# Shaping a minibinder against a Marinomonas epimerase/dehydratase

The target is a nucleoside-diphosphate sugar epimerase/dehydratase from Marinomonas, possibly a single domain of it.

Target sequence: MSIFRFVKYVITKTKMAHTHSSKKIIVNGVDYPSFNLASELQRSGDYDIIAFIDEEPWSNKTELLGATLHYPSDISALIYRYDVDAVITFDQTPPFFSAPLLKEINDTKASLVSLNKDDTLKKHLNAITSKLTQDSG

Its binding site includes a helix bearing Tyr32, Phe35, Asn36 and Glu40, the loop just before it, and a stretch from Asp54 through Trp58 to Leu64. The 67-residue binder meets this surface mainly through helices 1 and 2.

Starting binder: NEEVREQARRMWRRILEVAAERRELIESGGPDSAGELRNAPLLLAIYIERFIRYLARQARLARRQQQ

Structure prediction before any mutation:
């Protein structure tokens, strides 16, 4: 048995033993506001970062905070494959979503959370927790 | 190769933007900025490393094409 299969087996078995699961998110952007928000969400233990989104080819399939960078066109497939709860984006930060892509995301179960880049990290964190924890109750 | 040069220019421009963002992050730090300050050196270093690796890879590919 390869170490990757063993690690995947252990992670899966551990998650089956828990009654509470983490919320799964995609973060659109790889600048400091996006990085800092993703880092703090990950540190809380209540969120899994499924992917970061960047449109530059040289960044695709690289890693950030343990998650892989993907193109915006991959978002819908990622949502369905990993049962993603939310896509987080900043109004002033690339990648900007085209109208067709926005409609594609809005047709999924995932919430699209749009944040103002000028707000503090604390305000960003509060917006995310308010949006996503309400569904559990 | 013009495509390689254009890509390198975009990566360098992004590094300058990230550096400016890092500087603003450090200067605007307040009592609730522990996470932001912890991350301040990391993202810029990641972008610089990616740029260096990209240039090295393109140099190796160019040498192989001349052989």

All structures and binding changes described here come from computation, not experiment. Each mutant is built on the running best and compared with it.

## Along the binder's second helix

What happens when Gly35→Ile and Tyr47→Phe are made together? In helix 2, Gly35 only grazes the target's Asn36 and Glu40, while Tyr47 hydrogen-bonds to the backbone of target Val30 and rests against target Trp58.

The pair is predicted to strengthen binding greatly and becomes the running best. Ile35 lies against Glu40 and Phe47 against Val30, whose backbone now bonds to binder Arg14. Better packing plausibly helps, as may replacing a flexible glycine in a helix, but neither mutation can be credited alone.

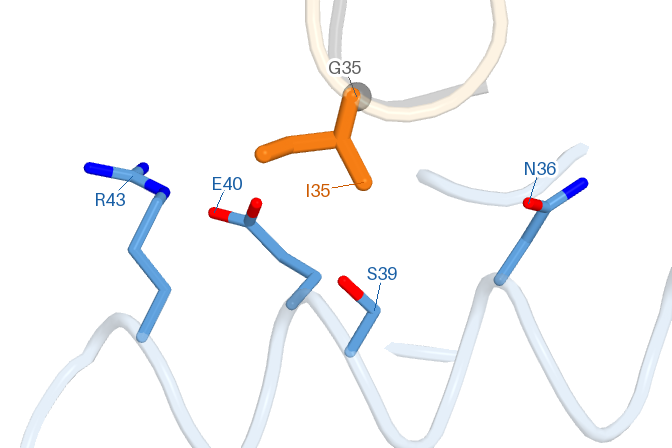
Gly35→Ile near target Asn36, Ser39, Glu40 and Arg43, with the old side chain gray, the new one orange and target residues blue. Throughout, dashed lines are the polar contacts of just the one model drawn; only those that persist from model to model count as bonds in the text.

How does Glu36→Ser fare? This helix 2 glutamate touches the target's Asn36 and Leu121.

The calculation strongly disfavors it. Serine just brushes Asn36, and although binder Asp32 and Ile35 now meet Leu121, they apparently cannot make up for the longer side chain.

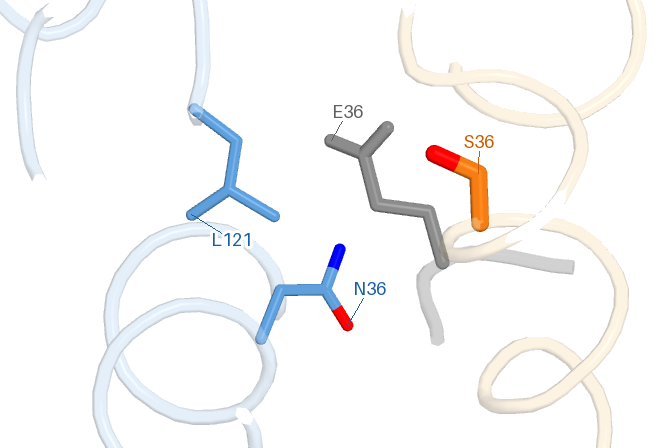
Glu36→Ser beside target Asn36 and Leu121.

What does Tyr54→Trp do, farther along helix 2? The tyrosine has no consistent target contact at this stage.

The mutant is predicted to destabilize the complex severely, and it cannot be placed reliably on the target. The contacts do not explain why.

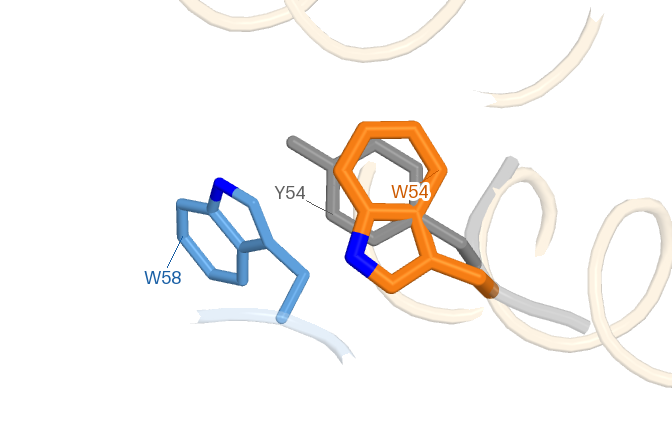
Tyr54→Trp overlaid on the earlier design's pose, near target Trp58.

## Around the target's Tyr32 and Trp58

What follows from Arg22→Val in helix 1, where arginine leans on the target's Tyr32?

Binding is predicted to weaken. Valine makes no lasting contact, and binder Val18 also leaves Tyr32, though binder Glu36 and Ala40 engage it. Valine's short reach or its modest helix preference could be responsible.

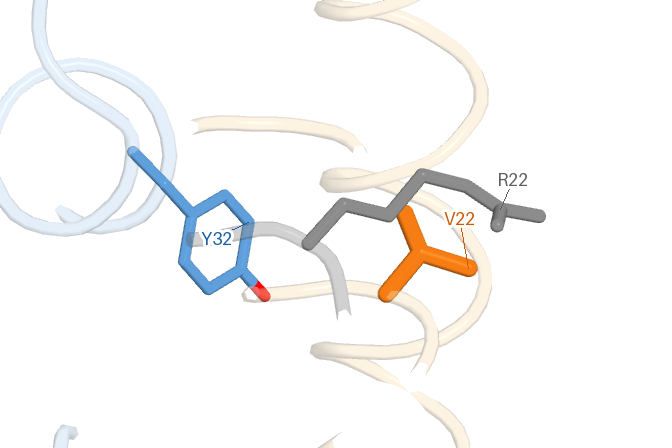
Arg22→Val beside target Tyr32.

How does helix 2 respond to Glu36→Tyr with Leu43→Phe? Glu36 touches target Asn36 and Leu121, and Leu43 nestles among target Asp31, Tyr32 and Phe35.

This combination is heavily disfavored by the calculation, which finds no dependable binding arrangement. The added rings may crowd the interface, but their effects cannot be separated.

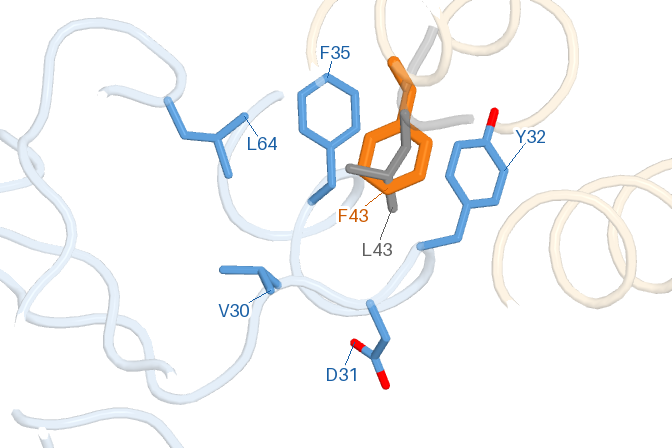
Leu43→Phe among target Val30, Asp31, Tyr32, Phe35 and Leu64.

What about Gln7→Phe? Near the start of helix 1, the glutamine rests on the target's Trp58.

The mutation is predicted to diminish binding sharply, and the binder's placement becomes uncertain. Aromatic rings can stack, but a rigid ring may not fit where glutamine does.

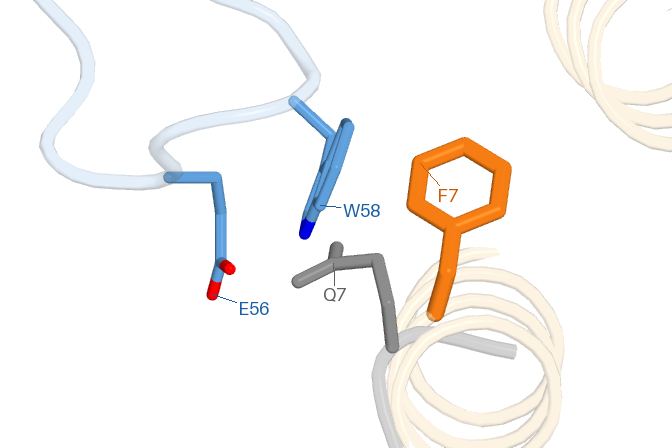
Gln7→Phe overlaid on the earlier design's pose, near target Glu56 and Trp58.

And how does Gln7→Arg fare at that same contact with target Trp58?

It too is predicted to weaken binding greatly. Arginine still touches Trp58, while binder Glu36 loses target Leu121. Both replacements are larger than glutamine, so space may be limited, although the contacts give no clear cause.

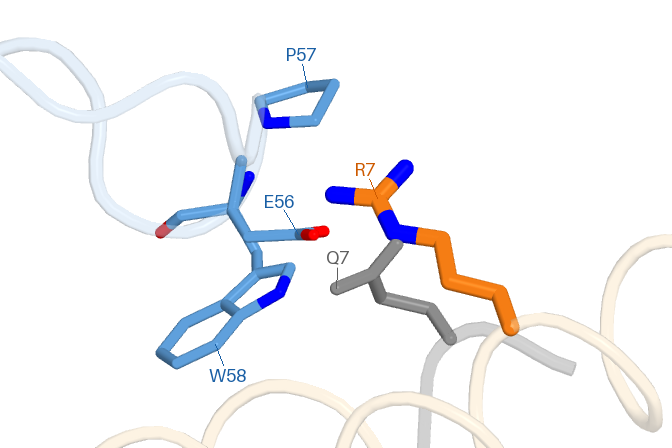
Gln7→Arg near target Glu56, Pro57 and Trp58.

What does Leu43→His do by itself? The helix 2 leucine sits against target Asp31, Tyr32 and Phe35.

A large destabilization of the complex is predicted, with no trustworthy bound structure. A flat, polar histidine probably suits this largely hydrophobic patch poorly. The earlier mutant containing Phe43 is consistent with a need for leucine's shape as well.

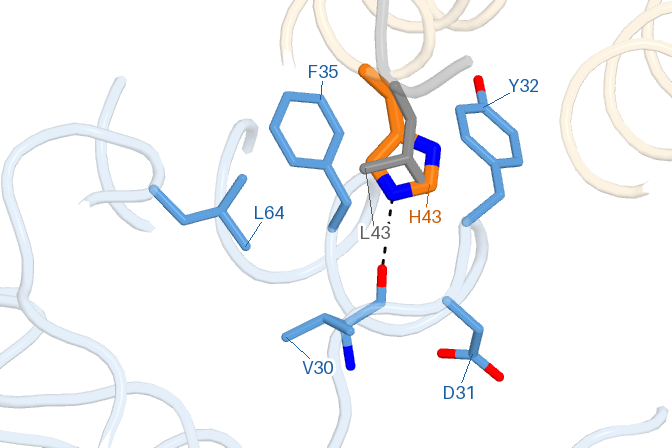
Leu43→His among target Val30, Asp31, Tyr32, Phe35 and Leu64.

What comes of reversing a helix 1 charge with Glu21→Lys? The glutamate touches the target's Tyr32, hydrogen-bonds to its backbone, and lies against the target's similarly charged Asp31.

The mutation is predicted to boost binding and joins the running best. Lysine keeps the Tyr32 packing, and relief of the repulsion with Asp31 is the likely benefit. Neighbors shift too: binder Arg14 trades target Val30 for a salt bridge with target Asp54, and binder Val18 and Arg22 let go of Tyr32.

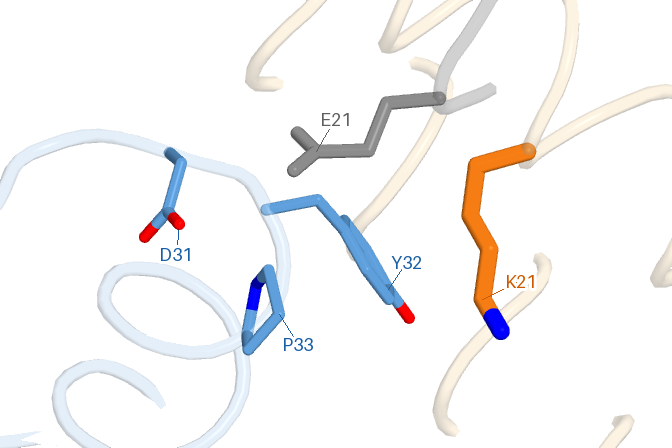
Glu21→Lys beside target Asp31, Tyr32 and Pro33.

With Lys21 in place, how does Glu36→Ser behave? Glu36 now lies against target Tyr32 and Asn36, hydrogen-bonding to Tyr32 through both backbone and side chain.

The calculation again disfavors serine, though less severely. Ser36 keeps the Tyr32 interactions and hydrogen-bonds to Asn36 instead of packing against it. Both serine mutants suggest that glutamate's length or charge matters, and that an added hydrogen bond does not replace it.

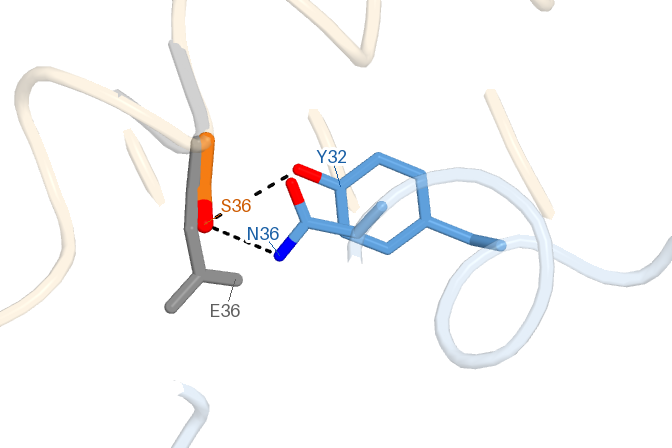
Glu36→Ser beside target Tyr32 and Asn36.

## The middle of the interface

What is the effect of Leu42→Asp in helix 2, where leucine lies against the target's Phe35?

Binding is predicted to diminish greatly. Aspartate hydrogen-bonds to target Tyr32 but abandons Phe35, and binder Glu36 loses its side-chain bond to Tyr32. A short, charged group is probably a poor substitute for hydrophobic cover on the phenyl ring.

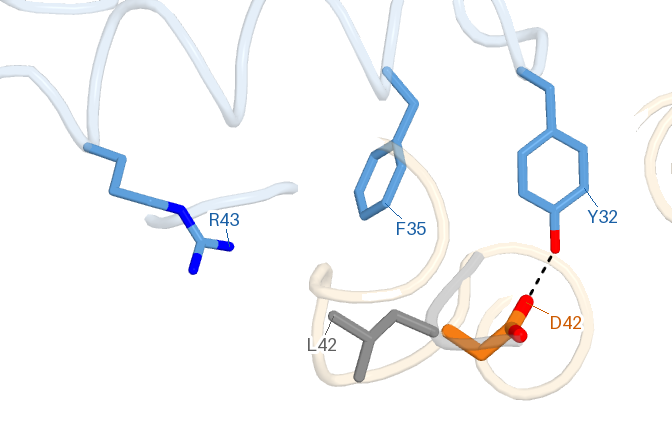
Leu42→Asp near target Tyr32, Phe35 and Arg43.

How do Met11→Tyr and Phe47→Trp perform together? Met11 in helix 1 touches target Trp58, and Phe47 in helix 2 touches target Val30.

The pair is predicted to destabilize the complex substantially. Both contacts survive, and Trp47 also reaches Trp58, so the contacts alone offer no explanation. Either larger ring might strain the fit.

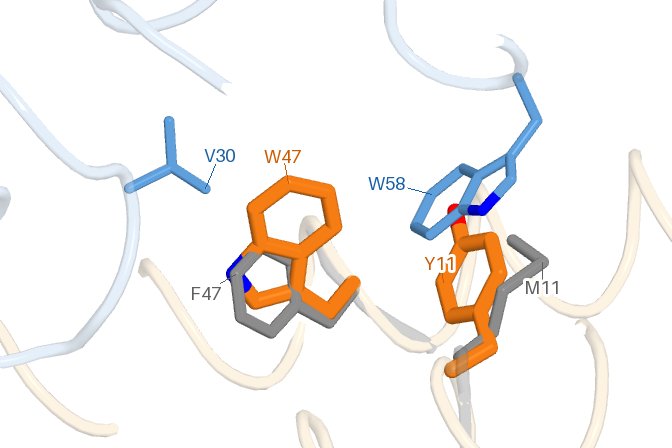
Phe47→Trp and Met11→Tyr near target Val30 and Trp58.

What does Pro41→Thr change? This helix 2 proline has no regular partner on the target.

It is favored by the calculation and is carried into the running best. Threonine has no regular partner either, and binder Glu36 loses its packing on target Tyr32, so contacts do not account for the gain. Proline lacks the backbone NH used in helical hydrogen bonds, and replacing it may steady the helix.

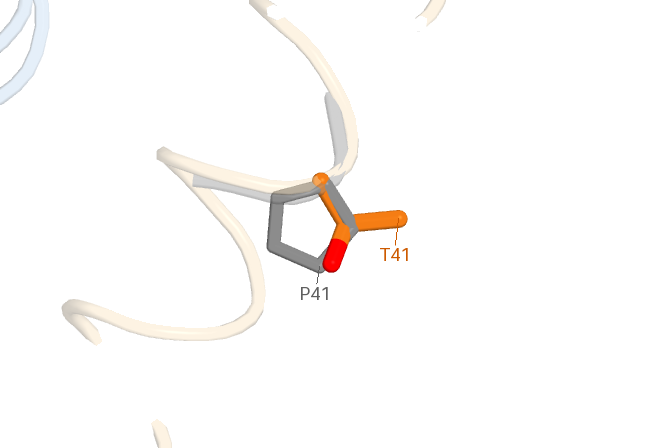
Pro41→Thr, with no target residue close enough to draw.

## The rim and outer surface

How does Arg14→Val fare in helix 1? The arginine forms a salt bridge with target Asp54 and lies along target Trp58.

Valine is predicted to weaken binding. It keeps neither contact, and packing is also lost between binder Arg10 and target Glu56, and between binder Tyr54 and Trp58. The position seems to need both reach and positive charge.

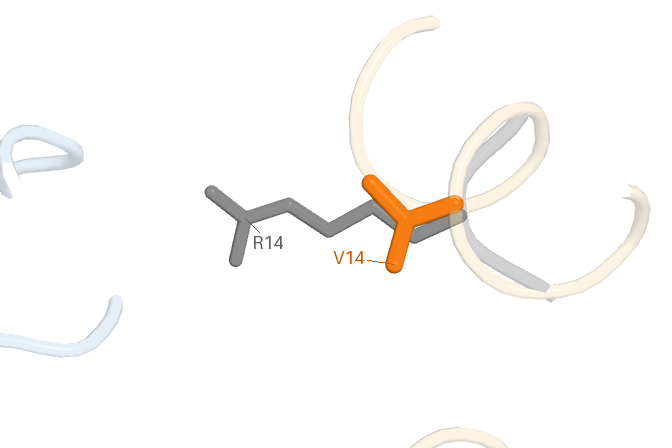
Arg14→Val, with the old binder overlaid on the new pose and no target residue close enough to draw.

What happens with Ile46→Ser? In helix 2, the isoleucine contacts the target's Phe35 and Leu64.

Predicted binding is essentially unchanged, and the running best keeps isoleucine. Serine only skims Leu64, which suggests that the lost packing contributes little.

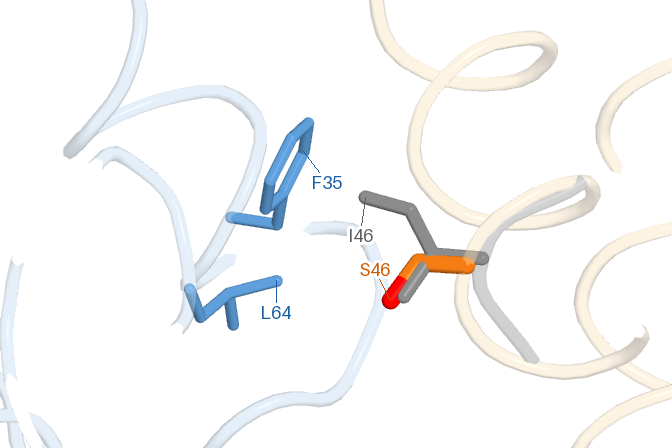
Ile46→Ser near target Phe35 and Leu64.

What do Arg9→Gly and Arg13→Glu do together? Neither helix 1 arginine maintains contact with the target.

The calculation is about indifferent, and the pair is not kept. The new residues also stay clear of the target, which probably explains the tolerance.

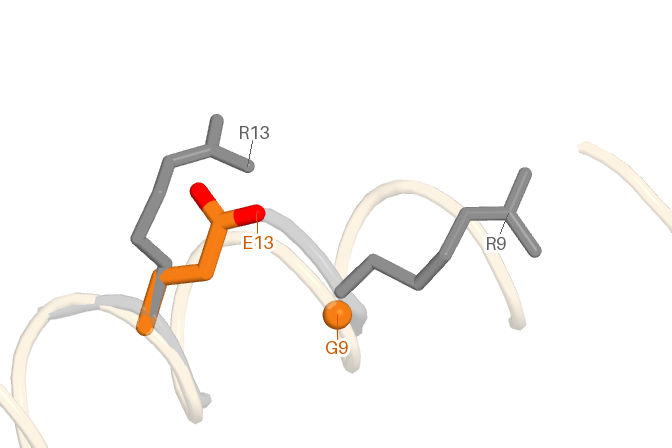
Arg9→Gly and Arg13→Glu, with no target residue close enough to draw.

How does helix 2 take Leu42→Met with Arg50→Lys? Leu42 rests on target Phe35, while Arg50 hydrogen-bonds to target Thr62 and the backbone of target Glu63.

This mutant is predicted to weaken binding drastically and yields no reliable model of the complex. Lysine may be unable to reproduce arginine's bonding geometry, or methionine may fit less snugly. Either or both could be responsible.

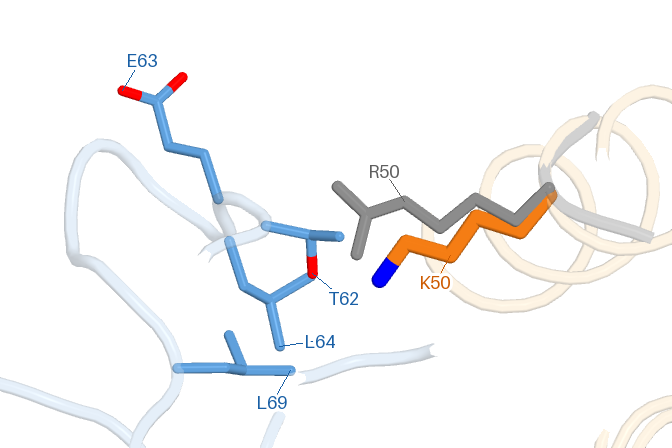
Arg50→Lys overlaid on the earlier design's pose, near target Thr62, Glu63, Leu64 and Leu69.

## The whole interface

The overall best design carries Glu21→Lys, Gly35→Ile, Pro41→Thr and Tyr47→Phe. It is predicted to bind much more strongly than the starting binder, and its interface is modelled with confidence.

Final binder: NEEVREQARRMWRRILEVAAKRRELIESGGPDSAIELRNATLLLAIFIERFIRYLARQARLARRQQQ

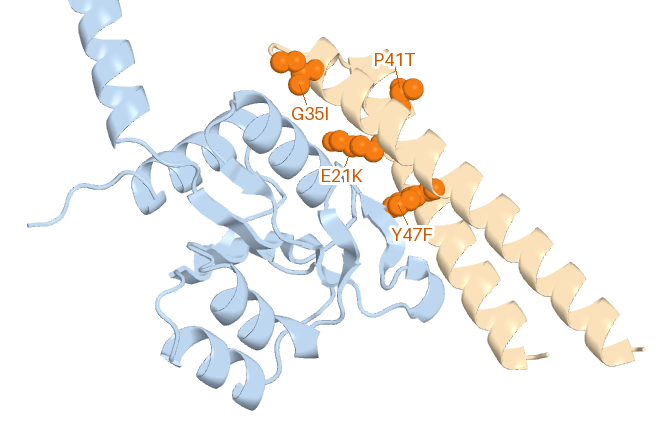
The final complex, with the target pale blue, the binder pale orange and side chains that differ from the start as orange spheres.

The predictions favor a binder with leucines at 42 and 43 against the target's Phe35 and Tyr32 patch, flanked by hydrophobic Ile35 and Phe47, which are supported as a pair. They prefer glutamate to serine at binder position 36, and threonine to proline at 41. On helix 1, they favor Gln7 beside target Trp58, a long, positive Arg14 reaching target Asp54, and lysine rather than an acid at 21, near target Asp31. Binder Arg50 appears worth keeping for its bonds to the target strand, though its role is not isolated.

Binder positions 9, 13 and 46 appear tolerant. The predictions argue against polar replacements at 42 and 43, valine at 14 or 22, and added bulk at 7, at 54, or at 11 and 47 together.